The target was 3-deoxy-D-manno-octulosonate 8-phosphate phosphatase KdsC, from Candidatus Cloacimonadota.

Target sequence: MMYNKKALTKPIKRLVPWNDIKLMVFDCDGVLTDGRFIYGSTNLELKHFHGHDGLGFKLLQKTDIIISVISGRGSEALERRCKDLNITYLFQNVANKLQCLDNLLKELNLIYTNVAYMGDDWNDVPVMQKVAFSAAPADAQPDVAKIVDWVSEFKGGQGAARDMINYVLTRKGIYEKTVLAYLDSIG

Starting minibinder: MPLNLRDVVAALKAAARRYGLPIYILARAPDERERRLGVDYVIDIEARDPDEPLSPRTRRILRRLLRRLRRRKQSLVAVVRLDGEAAPILRRR

Predicted complex (target, then binder):
Amino acid sequence: MMYNKKALTKPIKRLVPWNDIKLMVFDCDGVLTDGRFIYGSTNLELKHFHGHDGLGFKLLQKTDIIISVISGRGSEALERRCKDLNITYLFQNVANKLQCLDNLLKELNLIYTNVAYMGDDWNDVPVMQKVAFSAAPADAQPDVAKIVDWVSEFKGGQGAARDMINYVLTRKGIYEKTVLAYLDSIG
Amino acid sequence: MPLNLRDVVAALKAAARRYGLPIYILARAPDERERRLGVDYVIDIEARDPDEPLSPRTRRILRRLLRRLRRRKQSLVAVVRLDGEAAPILRRR
């Protein structure tokens, strides 16, 4: 069993500074998708995204919360999805997610107490242990799910990211205000 | 004060709102070649319509903005690409 004992340390339950959350970061595979890959005969790779997550990101666009996606893999599908949703900060083919996030925080003039993160597996744990709020989908790797602050009722690619967005906006006390702002923007 | 990535992205988004530019802005990490050239980030700007290039008006407005940004101090080295073409390079001063 290749189990990192440091990663098994369950965080002590703590107060989350919800009003200080200014950046939400999502893994892609297993979070925005169900973690499956569809390969074609050439360089075709498809991803199956959920519409409920898409609207969740559009709600975030009505707030001052910055959105980022950090993925260990790269695909044109993810790039197109981020384009459609106006997600500016997209980092693909990232081997060290913690270093990537460290660098981004410096450029945003933010610190880890400003960050909420959703991931699903062991490569997300270094980030999860540093952020103010860590979350996982219902079908995340079971040992990782024990480490995070919050586990969504929904599986990856089936609304988990939306669920986290709703939860954070509710805990910040801005969910209804954000929904109204979105509705005003579409007439 | 030196411009960081957040400042550059904010300026681009503000111009898009002010002038009604139908663009989309993506910030990404440099690839290996770009990193060896000292690039910290790449900012890709494309038309929101995937079948169309950036309009000449949009390019003019963005290039004018980028020229103004280049004259200010930067905390980073960023390559801005318009429709995939390397355009103004924002450099640490």
């Amino acid at each position: 069993m290749m189990y990192n004992k440091k990663a098994l340390t369950k965080p002590i339950k703590r107060l989350v500074p919800w009003n200080d959350i200014k950046l939400m970061v999502f893994d892609c595979d297993g979070v925005l998708t169900d973690g499956r890959f569809i390969y074609g005969s050439t360089n075709l790779e498809l991803k199956h995204f959920h519409g409920h997550d898409g609207l969740g990101f559009k709600l975030l666009q009505k707030t001052d919360i910055i959105i980022s996606v950090i993925s260990g893999r790269g695909s044109e599908a993810l790039e197109r999805r981020c384009k459609d949703l106006n997600i500016t900060y997209l980092f693909q083919n990232v081997a060290n997610k913690l270093q990537c996030l460290d660098n981004l925080l410096k450029e945003l003039n933010l610190i880890y107490t400003n960050v909420a993160y959703m991931g699903d597996d062991w490569n997300d744990v270094p980030v999860m242990q540093k952020v103010a709020f860590s979350a996982a989908p219902a079908d995340a790797q079971p040992d990782v799910a024990k480490i995070v602050d919050w586990v969504s009722e929904f599986k990856g690619g089936q609304g988990a990211a939306r669920d986290m967005i709703n939860y954070v906006l509710t805990r910040k006390g801005i969910y209804e205000k954000t929904v109204l702002a979105y509705l005003d923007s579409i007439g | 004060m030196p411009l960081n990535l957040r400042d550059v992205v904010a300026a681009l988004k503000a111009a898009a709102r002010r002038y009604g530019l139908p663009i989309y802005i993506l910030a990404r990490a440099p690839d290996e070649r770009e990193r060896r050239l000292g690039v910290d980030y790449v900012i890709d700007i494309e038309a929101r319509d995937p079948d169309e290039p950036l309009s000449p008006r949009t390019r003019r407005i963005l290039r004018r903005l980028l020229r103004r940004l280049r004259r200010r101090k930067q905390s980073l080295v960023a390559v801005v690409r318009l429709d995939g073409e390397a355009a103004p390079i924002l450099r640490r001063r």

Every structure and effect here came from computing and comparing predicted complexes, and none was measured.

Y24R/A27P/R48P in the binder was predicted to weaken binding greatly, and the starting design remained the running best. Originally, Y24 lay against the target's K83, R48 hydrogen-bonded to its N86, and A27, in the binder's first strand, paired backbone to backbone with its T88 and L90. The mutant could not be placed reliably on the target. Proline lacks the amide hydrogen used in strand pairing, making A27P a natural suspect, though it was not tested alone.

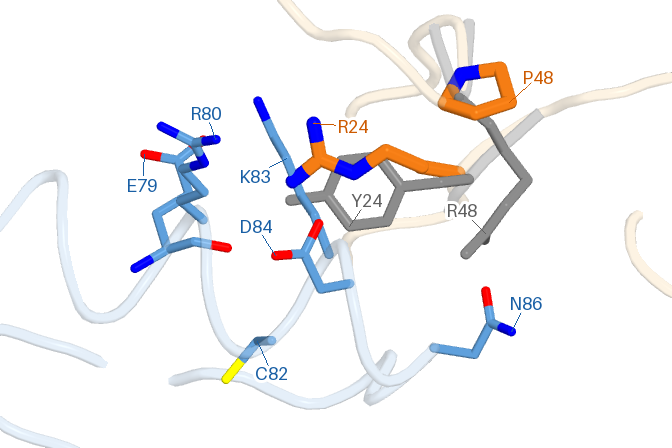
Y24R and R48P overlaid on the earlier pose near target K83 and N86, with old side chains gray, new ones orange and target residues blue. Each close-up shows one of several predicted models, with close polar atoms joined by dashes; a bond that most other predictions lack is treated as absent in the text.

Adding E46T to the binder was expected to make binding tighter, and this mutant became the running best. In the second strand, E46 had formed a salt bridge with the target's K83 but also sat near its negatively charged E79. Threonine hydrogen-bonded to K83 without carrying a charge, which probably relieved the repulsion. Nearby, target N86 lost its bond to binder R48 and gained contact with binder Y24.

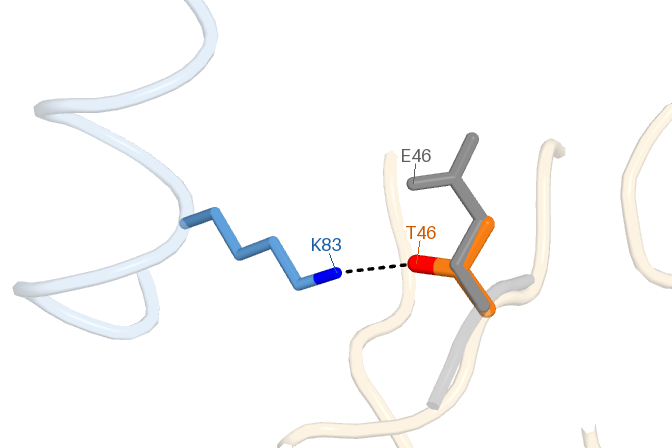
E46T beside the target's K83.

I25S/Y41L registered as a probable large impairment and was dropped. I25 had made a backbone hydrogen bond to target T88, which the serine hardly reached. Y41 had rested on target F91 and E107, while the smaller leucine met only F91. The binder's N4, R6 and K13 also lost hydrogen bonds, suggesting that the disturbance spread beyond the two mutated strands.

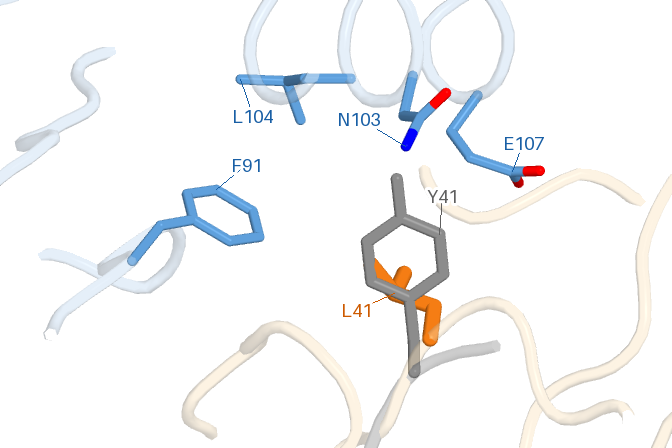
Y41L among target F91, N103, L104 and E107.

Tighter binding was computed for R48S/Q74A, and both mutations were carried forward. The binder's loop residue R48 had by now been bonding to the backbone of target K83, whereas serine only grazed that residue. Position 74, also in a loop, had no lasting target contact before or after. These contacts did not explain the gain.

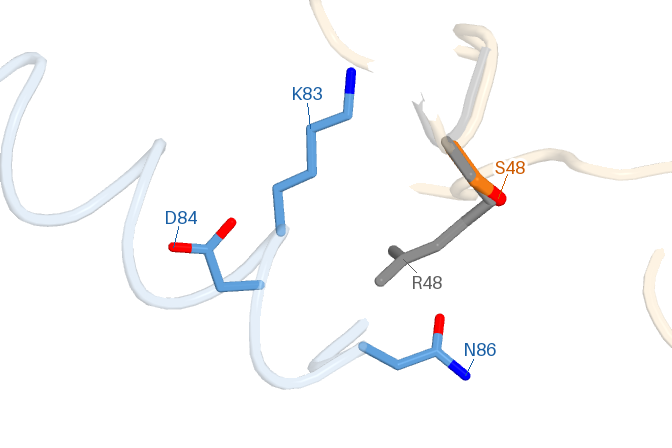
R48S near target K83, D84 and N86.

The V9H/A47D mutant was predicted to bind less avidly than the running best and was set aside. V9, in the first helix, had nestled against target T88 and Y89. Histidine kept those contacts and added hydrogen bonds to both, but binder K13 lost its own bond to T88. Position 47 retained its backbone bond to target K83. The larger histidine may have displaced K13, although a cost from the new aspartate could not be excluded.

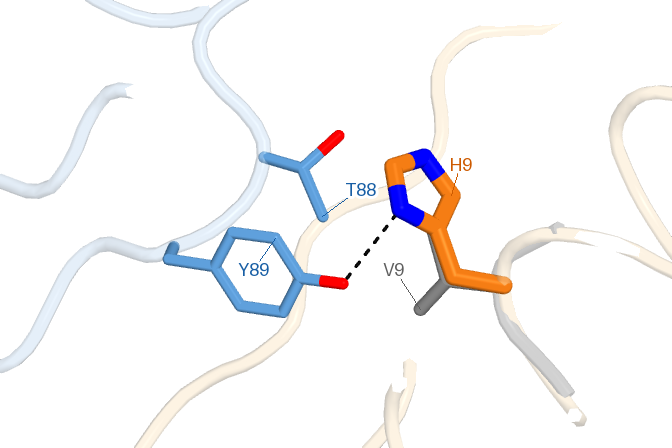
V9H with the target's T88 and Y89.

R6F/Y24V/A27M sharply weakened modelled binding and was discarded. R6 had hydrogen-bonded to the backbones of target E107 and L108. Y24 had spread across target C82, K83, N86 and I87, bonding to the backbone of the last, and A27 had sat against target Y89. No dependable binding arrangement emerged for the mutant. Losing the arginine, shrinking the tyrosine or crowding the paired strand could each have contributed.

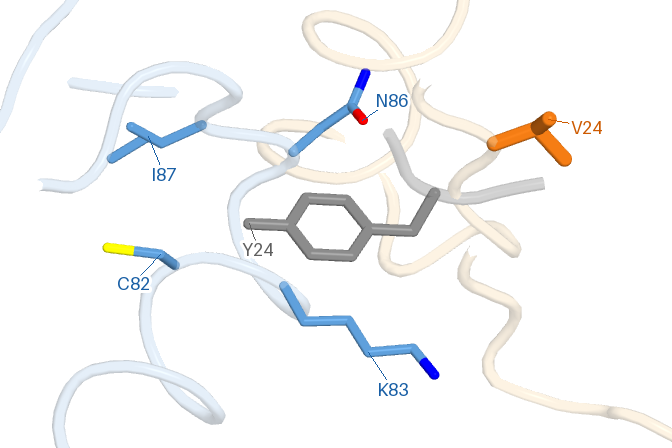
Y24V superimposed on the earlier pose, with target C82, K83, N86 and I87.

Adding N4T/V39I made essentially no difference to predicted binding, so the running best stood. At loop position 4, threonine did what asparagine had done, touching target E107 and hydrogen-bonding to its backbone. Either small polar residue seemed to serve. Neither valine nor isoleucine at position 39 engaged the target consistently.

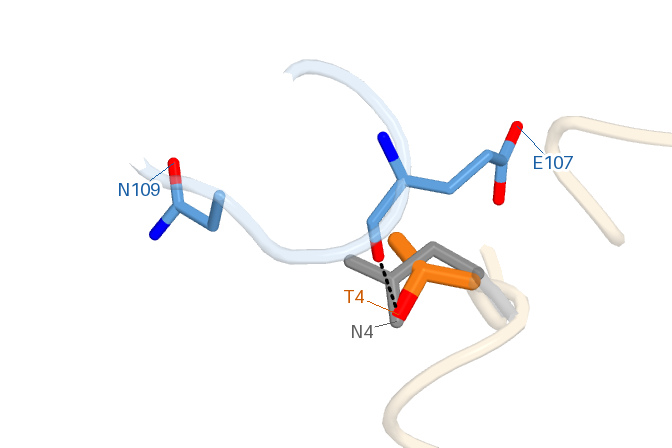
N4T beside target E107 and N109.

L5Y/A29Y/Y41I came out as a probable severe impairment and was not kept. L5 had contacted target Y89 and E107, and tyrosine also reached L104 and L108. A29 had only brushed target F91, while tyrosine there pressed against F91 and C100. However, replacing Y41 with isoleucine gave up its contact with E107 and nearly all of that with F91, and binder R6 lost its backbone pairing with E107. The added aromatic surface apparently could not offset those losses, or itself disturbed the fit.

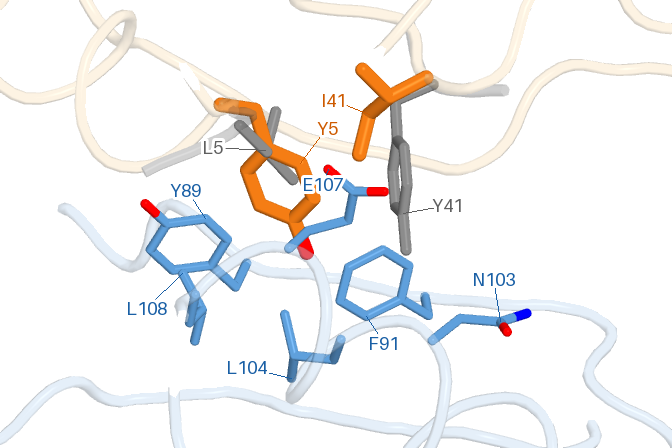
L5Y and Y41I amid target Y89, F91, L104, E107 and L108.

Much weaker binding was computed for R6V/A27Y/A47Q, leaving the running best in place. V6 still touched target L108 but lacked the arginine's hydrogen bonds. Y27 reached target F91 yet lost alanine's backbone pairing with L90, while Q47 preserved the backbone bond to target K83. Binder N4, Y41 and L76 lost contacts too. One plausible reading was that a bulky ring at position 27 wedged the surfaces apart.

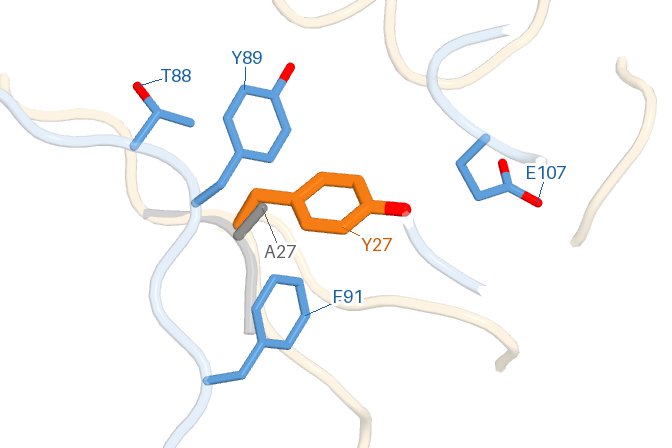
A27Y with target T88, Y89, F91 and E107.

The N4T/A29L/T58A mutant was expected to bind more avidly than the running best, and replaced it. T4 preserved asparagine's contacts with target E107, and position 58, in the third helix, had no steady part in the interface. At loop position 29, leucine settled against target F91, which alanine had scarcely reached. That hydrophobic contact was the likeliest source of the gain, though no mutant isolated it.

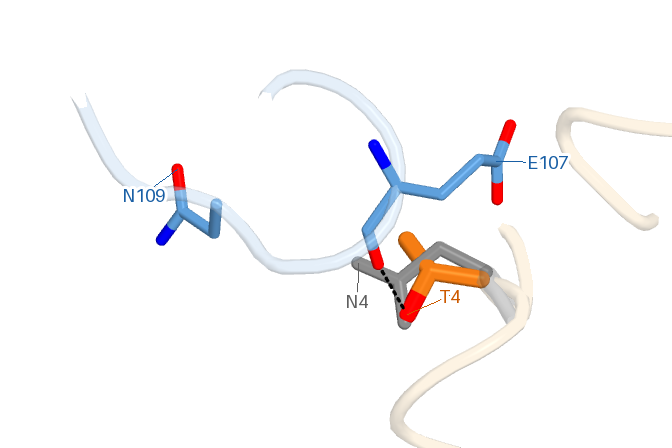
N4T with the target's E107 and N109.

R33E/S75T left predicted binding about as it was and was not adopted. The charge reversal fell in the binder's second helix, where neither residue held on to the target. At loop position 75, threonine, which shares serine's hydroxyl group, maintained the hydrogen bond to target E107.

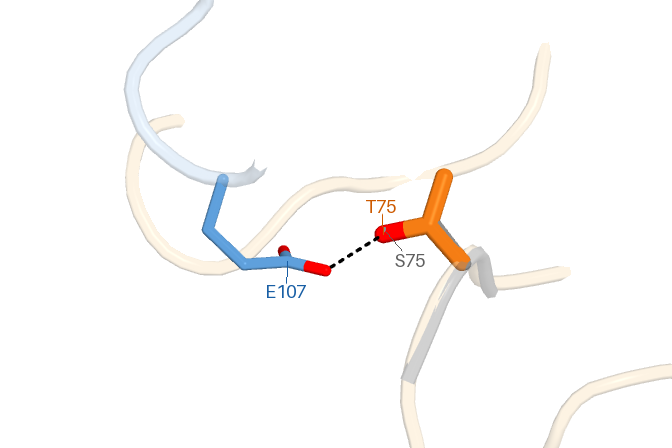
S75T next to the target's E107.

Adding R33E/R36A/L76N was expected to make binding no different, and the running best stayed. Positions 33 and 36 lacked stable target contacts throughout. Loop residue L76 had leaned on target E107, and asparagine did so while adding a hydrogen bond. Meanwhile, binder D44 came close to the like-charged target E79. These effects may have cancelled, or each may simply have been small.

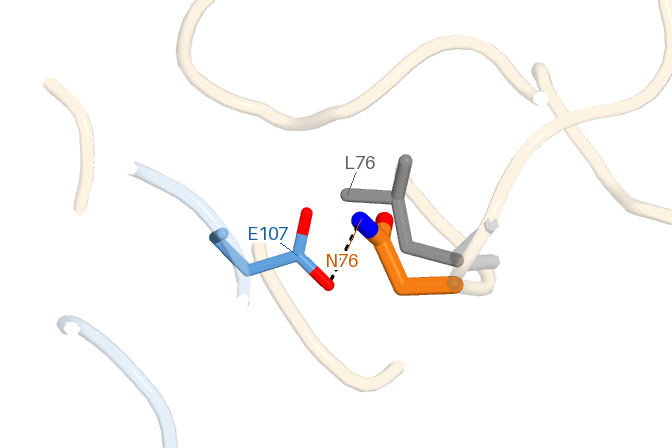
L76N alongside target E107.

K13Q/A47P/S75T was a probable major impairment and went no further. K13 had hydrogen-bonded to target T88, the backbone of A47 to target K83, and S75 to target E107. The mutant's position on the target was too uncertain to read contacts from. Since S75T had been tolerated earlier, suspicion fell on the lost lysine or on the proline, which could have disrupted backbone bonding in the second strand.

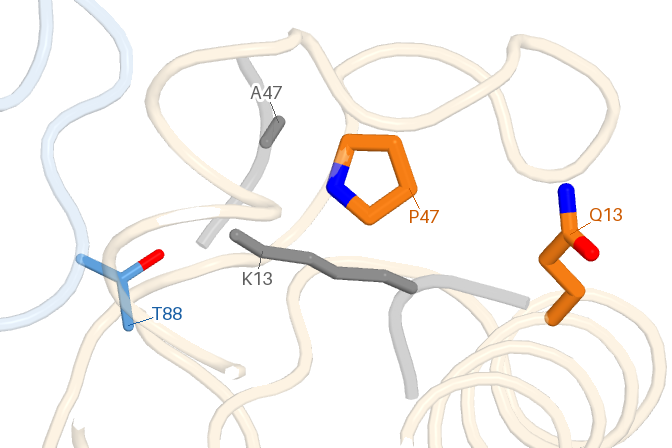
A47P and K13Q mapped onto the earlier pose, with target T88.

Far weaker binding was computed for T46G, so threonine stayed. T46 had hydrogen-bonded to target K83, and with glycine there was no trustworthy model of the complex. Glycine removes the side chain and makes the backbone more flexible, whereas threonine favors strands. Shedding the original glutamate's charge was evidently not enough: the position seemed also to need a polar contact, strand support or both.

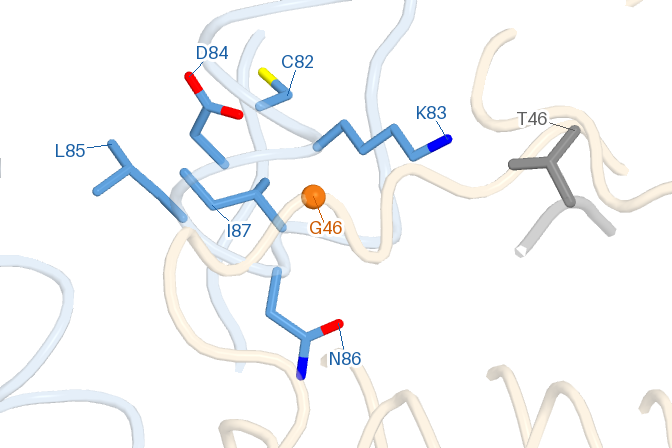
T46G overlaid on the earlier pose, with target residues C82 through I87.

The A27V/D49E mutant was predicted to bind far less avidly than the running best and was rejected. A27 had paired with target T88 and L90 while tucked against Y89, and loop residue D49 had only skimmed target K83. The mutant found no convincing placement. Because D49E was a conservative change at the margin, crowding by valine seemed the likelier cause. Proline, methionine and tyrosine at position 27 had also accompanied steep predicted losses, though always alongside other mutations.

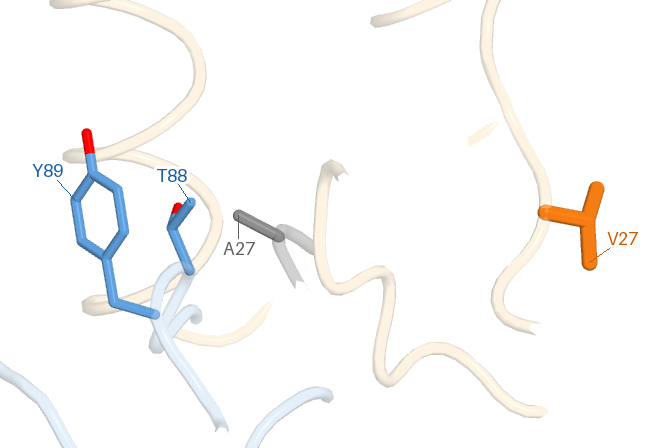
A27V superimposed on the earlier pose beside target T88 and Y89.

S75T/A86P/P88A left modelled binding roughly unchanged and was not carried forward. Threonine again preserved serine's bond to target E107, and binder positions 86 and 88, in the fourth strand, made no persistent target contact either way. Binder Y41 slipped off E107 with no evident penalty.

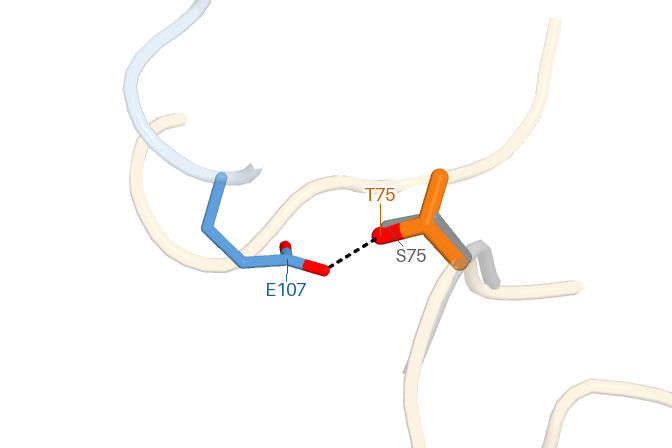
S75T and the target's E107.

The best design overall was the N4T/A29L/T58A mutant, which also inherited E46T and R48S/Q74A. It was predicted to bind far better than the starting design, with a confidently modelled interface.

Final sequence: MPLTLRDVVAALKAAARRYGLPIYILARLPDERERRLGVDYVIDITASDPDEPLSPRARRILRRLLRRLRRRKASLVAVVRLDGEAAPILRRR

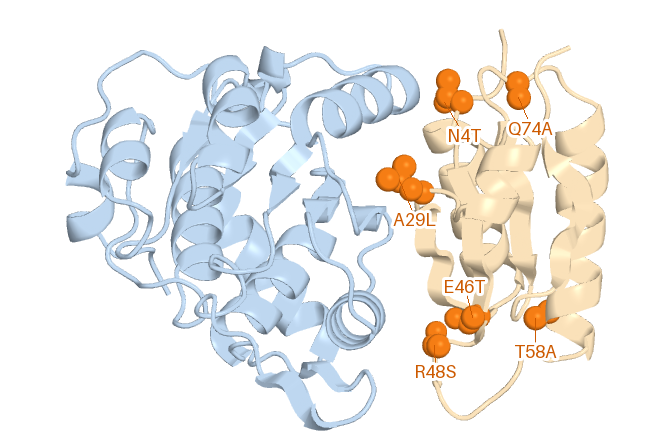
The final complex, with the target pale blue, the binder pale orange and side chains that differ from the start as orange spheres.

Taken together, the predictions favored a binder whose first strand, through I25 and A27, made backbone hydrogen bonds to target T88 and L90, with a small alanine at 27. Around it they favored hydrophobic and aromatic side chains: binder L5 and V9 against target Y89, L26 against target L90, L29 and Y41 against target F91, and Y24 across target C82, K83, N86 and I87. Polar contacts completed the site, with binder T4, R6 and S75 holding the target's E107 and L108 region, and K13 reaching target T88. The clearest single lesson was position 46, where neutral threonine bonded to target K83 without setting a negative charge beside target E79.

The predictions disfavored glycine at 46, along with combinations that put proline in the contacting strands, enlarged A27, or replaced R6, Y24 or Y41. Small polar residues were interchangeable at 4 and 75, and extra contacts were no guarantee of a predicted gain, especially when existing hydrogen bonds were lost along the way.